Mutations in a minibinder against a MarR-type helix-turn-helix protein

The surface that the binder covers is formed by several helices and adjoining loops of an HTH marR-type domain-containing protein from unclassified Spirochaetota. The starting minibinder has 63 residues in three helices. All structures and binding outcomes here come from computation, not measurement.

Target sequence: MFSYRINNFPQFIKKVFYDHDISKLDLGINRTQTNILMFVSENSEKSMSEISLMTGLEKSSFTRSVDYLVKNEFITRNSSENDRRIVKLSLTNKGIKAAKLIKNDFDEFLESLISDFSEKDKKDFFESLDGTSKYINRILDGNKKMTAAKQHFLE

Starting binder: MLLFYYRPIVVYIVNTSGSEEDILELVDDFKDAFADVDDEDLPSFLENLQDEALRVFRRRRRR

In silico complex, binder last:
């Protein structure tokens, strides 16, 4: 939740969350495919349709990227036991290894952006990110009683 | 990791804007920040970001 405009917020988002270049990992996947792989890694119980809606991608781009990831054995499509029309995505062993490499490389990249911070400032920075993430997650997911009533209302 | 932040960015844009023009200006700031990027999925991502922010903003005003 933000109470006022943050100066340079678009530039901050780009520098921290977009400028990370994974091409050196030589995984054979592009940026969009990488993001979807990491989404599947973090959202193993969600359907393909749910993940698609969370990404902001055009449906055709999402589908092409999923097809590529399946063809190259990073993820699999599985039918839900409860409703076989629902498709869920899960990582293969290759996908798990790739996701771990990507996460570790991102952590190194983020550390490099703040490498000249004091240890106190690094600590304060990560605590601020964690606090912000908890607050955002509470708005998006979290107060289940109120969120359930809100989701029903928003149908 | 940009896609992880699609929904939080929508929330930020809506909550810091007092008008639809404010939304368009902030989305333009995102477009400018990414102007040197050659990524085939980025233009549609930014358009979807704008469309969703406007949709949410309009819904809140009807209440």
């Amino acid at each position: 939740m933000f109470s006022y405009r943050i100066n340079n917020f678009p530039q901050f988002i780009k520098k921290v969350f977009y400028d990370h270049d994974i091409s050196k990992l030589d995984l054979g996947i592009n940026r969009t495919q990488t993001n979807i792989l990491m989404f599947v890694s973090e959202n193993s119980e969600k359907s393909m349709s749910e993940i698609s809606l969370m990404t902001g991608l055009e449906k055709s781009s999402f589908t092409r990227s999923v097809d590529y990831l399946v063809k190259n054995e990073f993820i699999t499509r599985n039918s839900s036991e409860n409703d076989r029309r629902i498709v869920k995505l899960s990582l293969t062993n290759k996908g798990i290894k790739a996701a771990k490499l990507i996460k570790n490389d991102f952590d190194e990249f983020l550390e490099s952006l703040i490498s000249d911070f004091s240890e106190k400032d690094k600590k304060d920075f990560f605590e601020s990110l964690d606090g912000t993430s908890k607050y955002i997650n509470r708005i998006l997911d979290g107060n289940k009683k109120m969120t359930a009533a809100k989701q029903h209302f928003l149908e | 990791m940009l896609l992880f932040y699609y929904r939080p960015i929508v929330v930020y844009i809506v909550n810091t804007s007092g008008s639809e023009e404010d939304i368009l200006e902030l989305v333009d700031d995102f477009k400018d920040a990414f102007a040197d990027v050659d990524d085939e999925d980025l233009p549609s991502f930014l358009e979807n970001l704008q469309d969703e922010a406007l949709r949410v903003f309009r819904r809140r005003r009807r209440r």

Each trial mutates the current lead, initially the starting binder, and is compared with it. Residues belong to the binder unless labelled as the target's.

Trial 1 combines Pro8Lys and Phe30Met. Pro8, in helix 1, grazes target Ile136 and Leu140, while Phe30, in helix 2, rests against target Phe9, Pro10 and Ile13. Predicted binding after these mutations is worse than that of the current lead. The variant cannot be placed reliably. Losing a rigid ring from one hydrophobic patch, or bringing a charge near another, could be responsible.

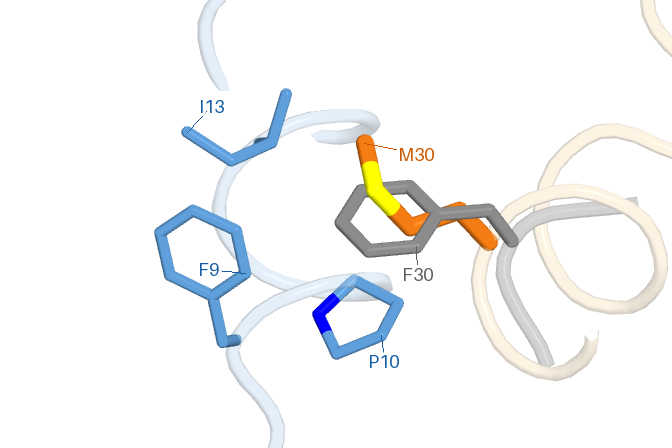
Phe30Met beside target Phe9, Pro10 and Ile13, with the old side chain gray, the new one orange and target residues blue. Throughout, dashed lines are the polar contacts of just the one model drawn; the text follows the consensus of the predictions, so the two can differ.

Trial 2 makes Leu3Phe and Phe4Met in helix 1. Leu3 touches target Asn35, Phe39 and Leu57, and Phe4 touches target Met38, Phe39 and Glu42. The pair seems favorable to predicted binding and is carried forward. Phe3 lies against target Thr32, Asn35 and Leu57, keeping its backbone hydrogen bond to Asn35. Met4 stays on target Met38 and Phe39 and adds its own backbone bond to Asn35. A flexible chain beside the ring may seat this turn better.

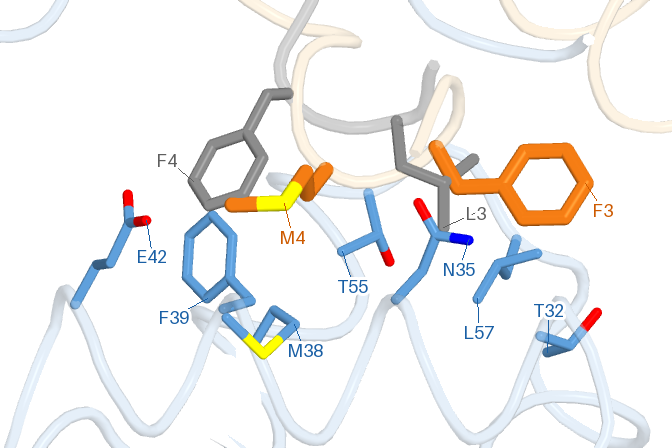
Leu3Phe and Phe4Met with target Thr32, Asn35, Met38, Phe39 and Leu57.

Trial 3 introduces Phe34Val and Asp41Leu. Phe34, in helix 2, contacts target Lys14 and Tyr18. Asp41, in helix 3, hydrogen-bonds to target Thr32 and Ser61 and touches Leu57. As a result of these mutations, much predicted affinity is lost. No dependable binding arrangement emerges. Leucine cannot accept bonds from the two hydroxyls and valine offers less surface than a ring, so either may contribute.

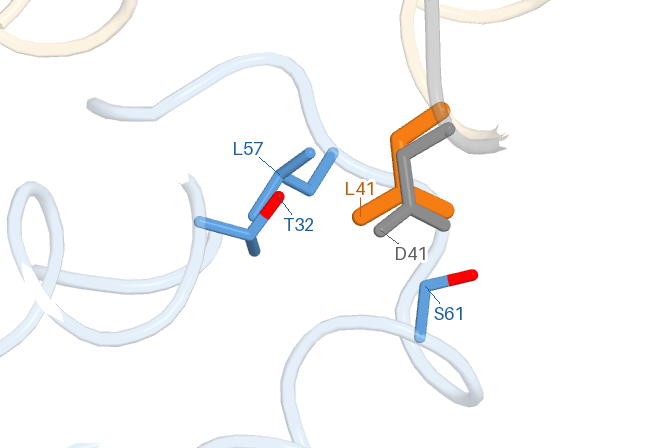
Asp41Leu near target Thr32, Leu57 and Ser61.

Trial 4 pairs Thr16Glu with Phe34Trp. Thr16, at the end of helix 1, touches target Arg5 and shares a backbone hydrogen bond with it; Phe34 sits against target Lys14 and Tyr18. Modelled binding is far worse than that of the current lead. Glu16 finds no stable partner. Trp34 adds contact with target Ile13 and a bond to the Pro10 backbone, but the binder shifts, and Met1 and Leu2 lose their backbone bonds to target Phe17. Those losses plausibly outweigh the additions.

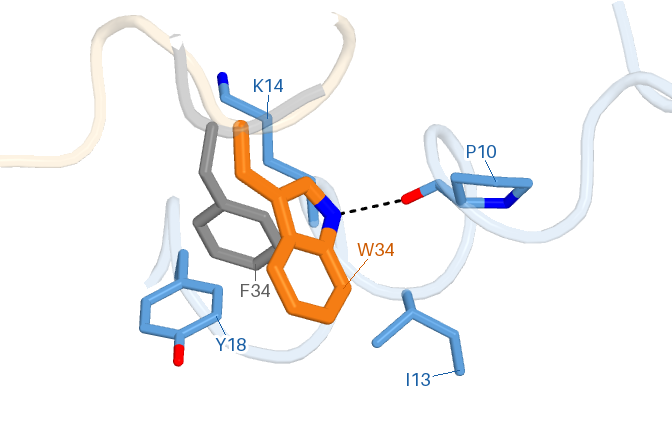
Phe34Trp among target Pro10, Ile13, Lys14 and Tyr18.

Trial 5 makes Leu2Phe, Asp29Phe and Asp41Glu. Leu2 touches target Tyr18 and bonds through its backbone to target Phe17 and Asn35. Asp29, in helix 2, brushes target Pro10, and Asp41 bonds to target Thr32 and Ser61. Together the mutations seem strongly unfavorable to predicted binding. The binder's position becomes uncertain, leaving no contacts to explain the result, though glutamate may be too long for the aspartate's site.

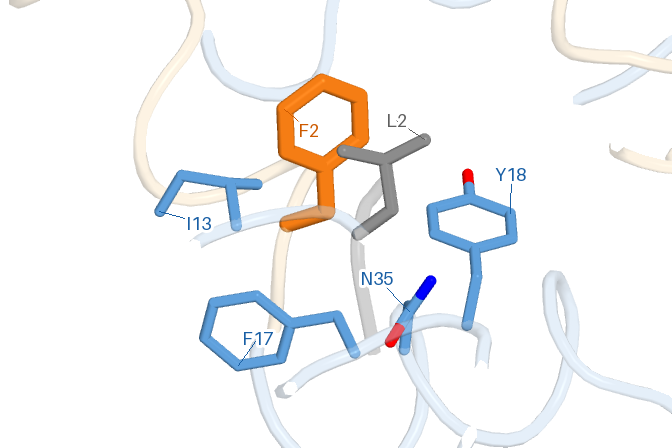
Leu2Phe with target Ile13, Phe17, Tyr18 and Asn35.

Trial 6 combines Ser17Gly and Phe34His. Ser17, in the loop after helix 1, hydrogen-bonds to target Arg5, and Phe34 meets target Lys14 and Tyr18. With these mutations, computed affinity falls sharply. His34 keeps the same neighbors, but Gly17 gives up the Arg5 bond, and the binder's first two residues again lose their backbone bonds to target Phe17. A looser loop or a more polar ring may unsettle the fit.

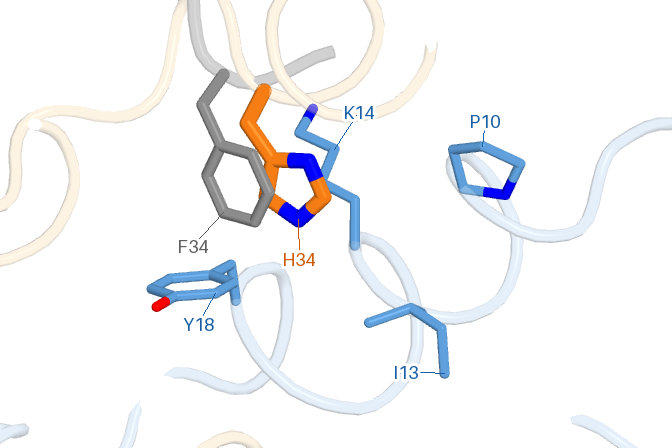
Phe34His beside target Lys14 and Tyr18.

Trial 7 introduces Phe3Leu, Arg7Lys and Ser44Glu. Phe3 contacts target Thr32, Asn35 and Leu57, Arg7 lies along target Met54, and Ser44, in helix 3, touches target Glu58. Predicted binding is far worse than that of the current lead. The binder moves, carrying Leu3 to target Met38, Phe39 and Glu42 and breaking the backbone bonds to Phe17. Lys7 only skims target Leu140. Glu44 forms hydrogen bonds but sits close to target Glu58, so charge repulsion is one likely factor.

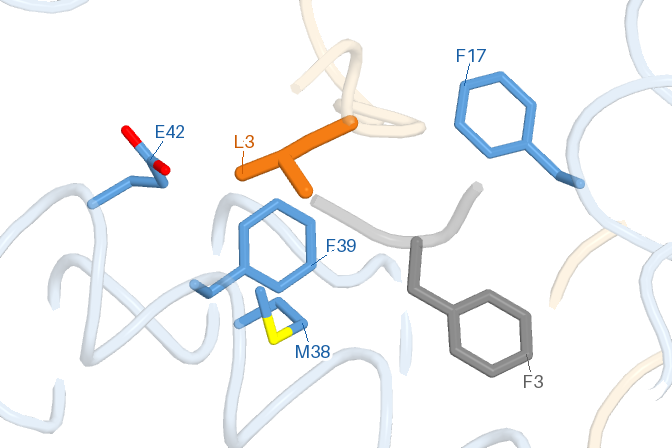
Phe3Leu in the superimposed designs, with target Phe17, Met38, Phe39 and Glu42.

Trial 8 makes Tyr5Met, Ser44Gly and Glu47Arg. Tyr5 rests on target Phe17 and Ser44 on target Glu58, while Glu47, in helix 3, has no consistent partner. The set seems favorable to modelled binding and enters the current lead. Met5 keeps the contact with target Phe17, Gly44 makes only faint contact, and Arg47 forms a salt bridge with target Glu58. Elsewhere, Val11 settles against target Ile136 and Leu140. Charge complementarity is an attractive explanation, although no mutation is tested alone.

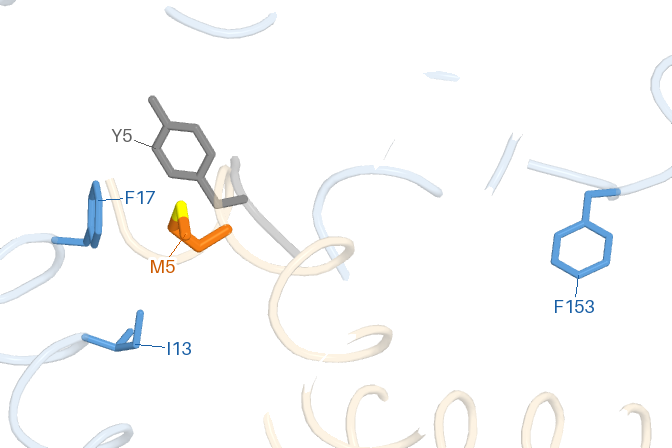
Tyr5Met near target Ile13, Phe17 and Phe153.

Trial 9 pairs Met5Lys with Asp29Gln. Met5 lies against target Phe17, and Asp29 is at the fringe of target Pro10. As a result of the pair, predicted affinity drops steeply. Lys5 leaves target Phe17 for Phe39 and a salt bridge with Glu42, and the displaced binder loses its backbone bonds to Phe17. Gln29 remains peripheral. The aromatic site probably suits tyrosine or methionine better than a charged chain.

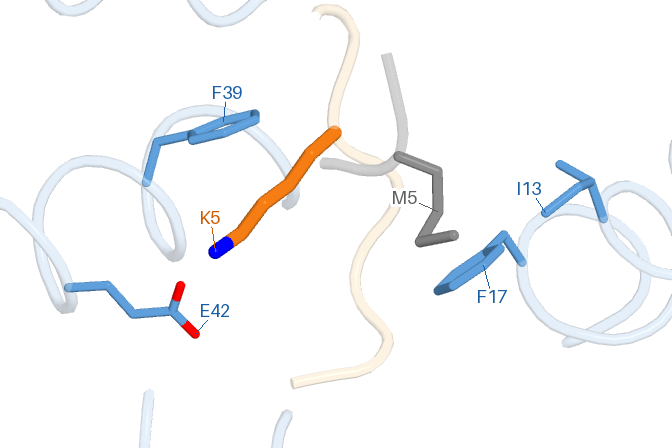
Met5Lys with target Ile13, Phe17, Phe39 and Glu42.

Trial 10 introduces Tyr12Arg and Asn15Phe in helix 1. Tyr12 touches target Arg5, Ile6 and Phe9 and hydrogen-bonds to the Ile6 backbone; Asn15 grazes target Phe2 and Ile139. Computed binding is far worse than that of the current lead, and no trustworthy placement is found. Arginine would trade a well-fitted ring for a positive charge near target Arg5, and phenylalanine may crowd position 15.

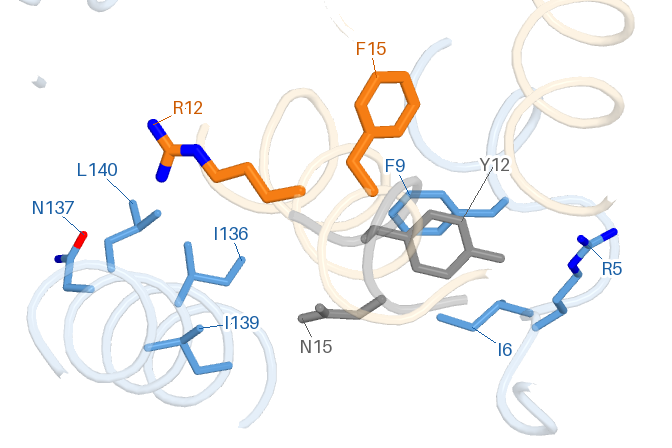
Tyr12Arg and Asn15Phe in the superimposed designs, with target Arg5, Ile6, Phe9 and Ile139.

Trial 11 makes Leu2Tyr, Phe3Ile and Phe45Leu. Leu2 contacts target Phe17, Tyr18 and Asn35, Phe3 contacts target Thr32, Asn35 and Leu57, and Phe45, in helix 3, covers target Gly56. The combination seems unfavorable to predicted binding. Leu45 still reaches target Gly56, but Tyr2 now meets target Met38, and Ile3 only brushes Met38 and Glu42. Both lose their backbone bonds, which suggests that the start of helix 1 is no longer seated as before.

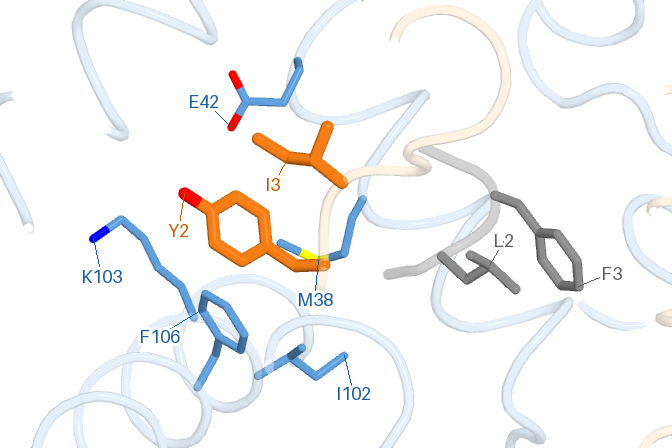
Leu2Tyr and Phe3Ile in the superimposed designs, with target Met38, Glu42 and Phe106.

Trial 12 combines Leu2Phe, Phe3Tyr and Pro8Val. Leu2 touches target Tyr18, Phe3 lies against target Thr32, Asn35 and Leu57, and Pro8 contacts target Ile136. With these mutations, predicted affinity is essentially neither gained nor lost, and the current lead stays. Phe2 contacts target Ile13, Phe17 and Tyr18, Tyr3 reaches target Arg31 in place of Thr32, and Val8 remains on target Ile136. The backbone bonds to target Phe17 and Asn35 survive, which may explain the tolerance. The loss in trial 5 thus more likely stems from position 29 or 41.

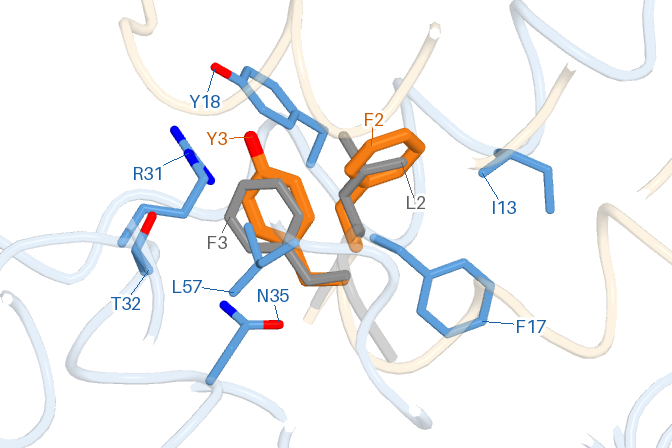
Leu2Phe and Phe3Tyr with target Phe17, Tyr18, Arg31, Asn35 and Leu57.

Trial 13 introduces Asp22Ser and Ala33Leu in helix 2. Asp22 forms a salt bridge with target Arg5, and Ala33 fits against target Pro10 and Gln11. Modelled binding is far worse than that of the current lead. The variant has no well-defined position on the target. Serine cannot supply the charge, and leucine may be too large where the helices approach closely.

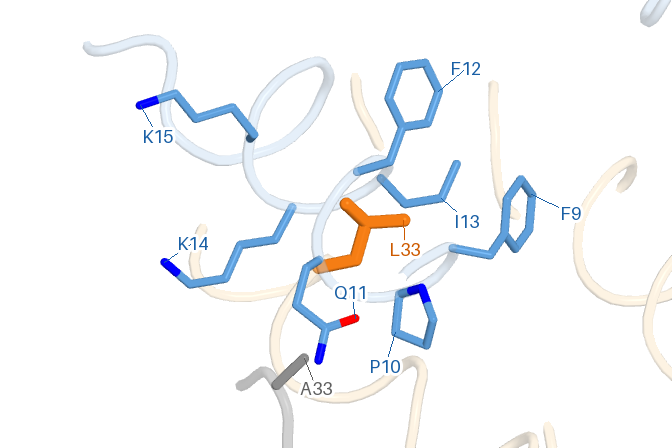
Ala33Leu in the superimposed designs, near target Pro10, Gln11 and Lys14.

Trial 14 makes Tyr6Leu and Val11Asp in helix 1. Tyr6 spans target Met54, Thr55 and Gly56, and Val11 contacts target Ile136 and Leu140. The pair seems strongly unfavorable to computed binding. Leu6 retains only target Gly56, Asp11 has no lasting contact, and the binder shifts out of its backbone bonds to target Phe17. A carboxylate probably suits the hydrophobic patch poorly, and the smaller residue 6 may add to the cost.

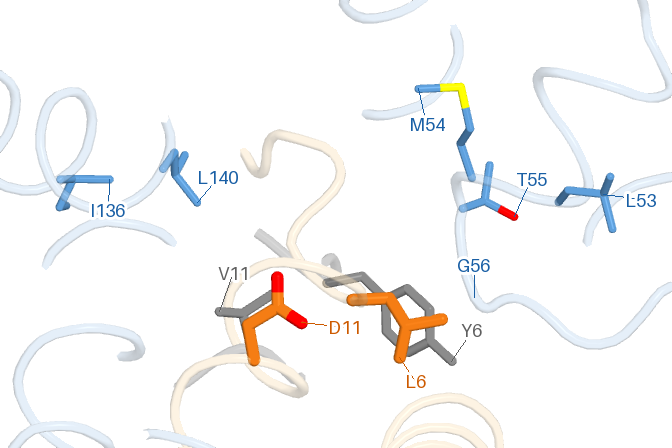
Tyr6Leu and Val11Asp with target Met54, Thr55, Gly56, Ile136 and Leu140.

Trial 15 pairs Glu25Met with Asp41Gly. Glu25, in helix 2, forms a salt bridge with target Arg5, and Asp41 bonds to target Thr32 and Ser61. As a result of these mutations, predicted affinity is lost. Met25 makes no persistent contact, Gly41 scarcely reaches target Thr32, and the bridge from Asp22 to target Arg5 also disappears. Removing polar links at two sites is the likely cause.

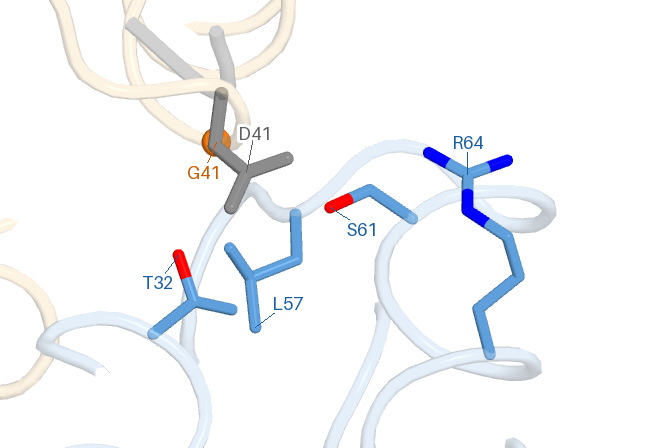
Asp41Gly near target Thr32, Leu57, Ser61 and Arg64.

Trial 16 introduces Val11Ala and Asn15Ala. Val11 sits against target Ile136 and Leu140, and Asn15 lightly touches target Phe2 and Ile139. Predicted binding is better than that of the current lead, and both mutations are kept. Ala11 contacts target Ile139 as well as Ile136 and Leu140, while Ala15 stays marginal. Val10 and Val14 join this patch and Arg7 bonds to target Asn137, although Asp22 loses its salt bridge. Small, helix-favoring side chains may let the two helices lie closer.

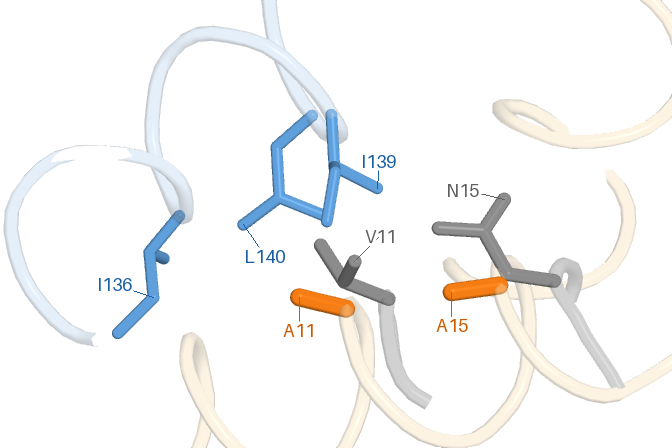
Val11Ala and Asn15Ala facing target Ile136, Ile139 and Leu140.

This variant is the best overall. It carries Leu3Phe, Phe4Met, Tyr5Met, Val11Ala, Asn15Ala, Ser44Gly and Glu47Arg, and is predicted to bind far better than the starting binder, with a confidently modelled interface.

Final binder: MLFMMYRPIVAYIVATSGSEEDILELVDDFKDAFADVDDEDLPGFLRNLQDEALRVFRRRRRR

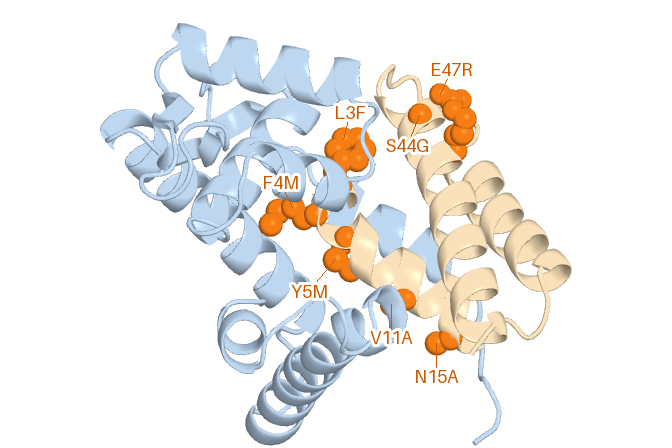
The whole final complex, with the target pale blue, the binder pale orange and side chains that differ from the start as orange spheres.

Because mutations come in groups, preferences at single positions remain inferences. The predictions favor a binder whose first residues hold backbone hydrogen bonds to target Phe17 and Asn35, which many of the poorer variants lose. They favor leucine or phenylalanine at position 2, an aromatic ring at 3, and methionine at 4 and 5. Further along helix 1, they favor tyrosine at 6 and 12, arginine at 7, and alanine at 11 and 15, facing the hydrophobic patch around target Ile139.

In helix 2, the favored designs keep Phe30, a small Ala33 and Phe34 against the target helix running from Phe9 to Tyr18, with acidic residues near target Arg5. In helix 3, they keep Asp41 for target Thr32 and Ser61, and combine Gly44 with Arg47 opposite target Glu58. The predictions argue against charges at positions 5, 8, 11 and 12, an acid at 44, added bulk at 15 and 33, and the replacements tried for Phe34 and Asp41.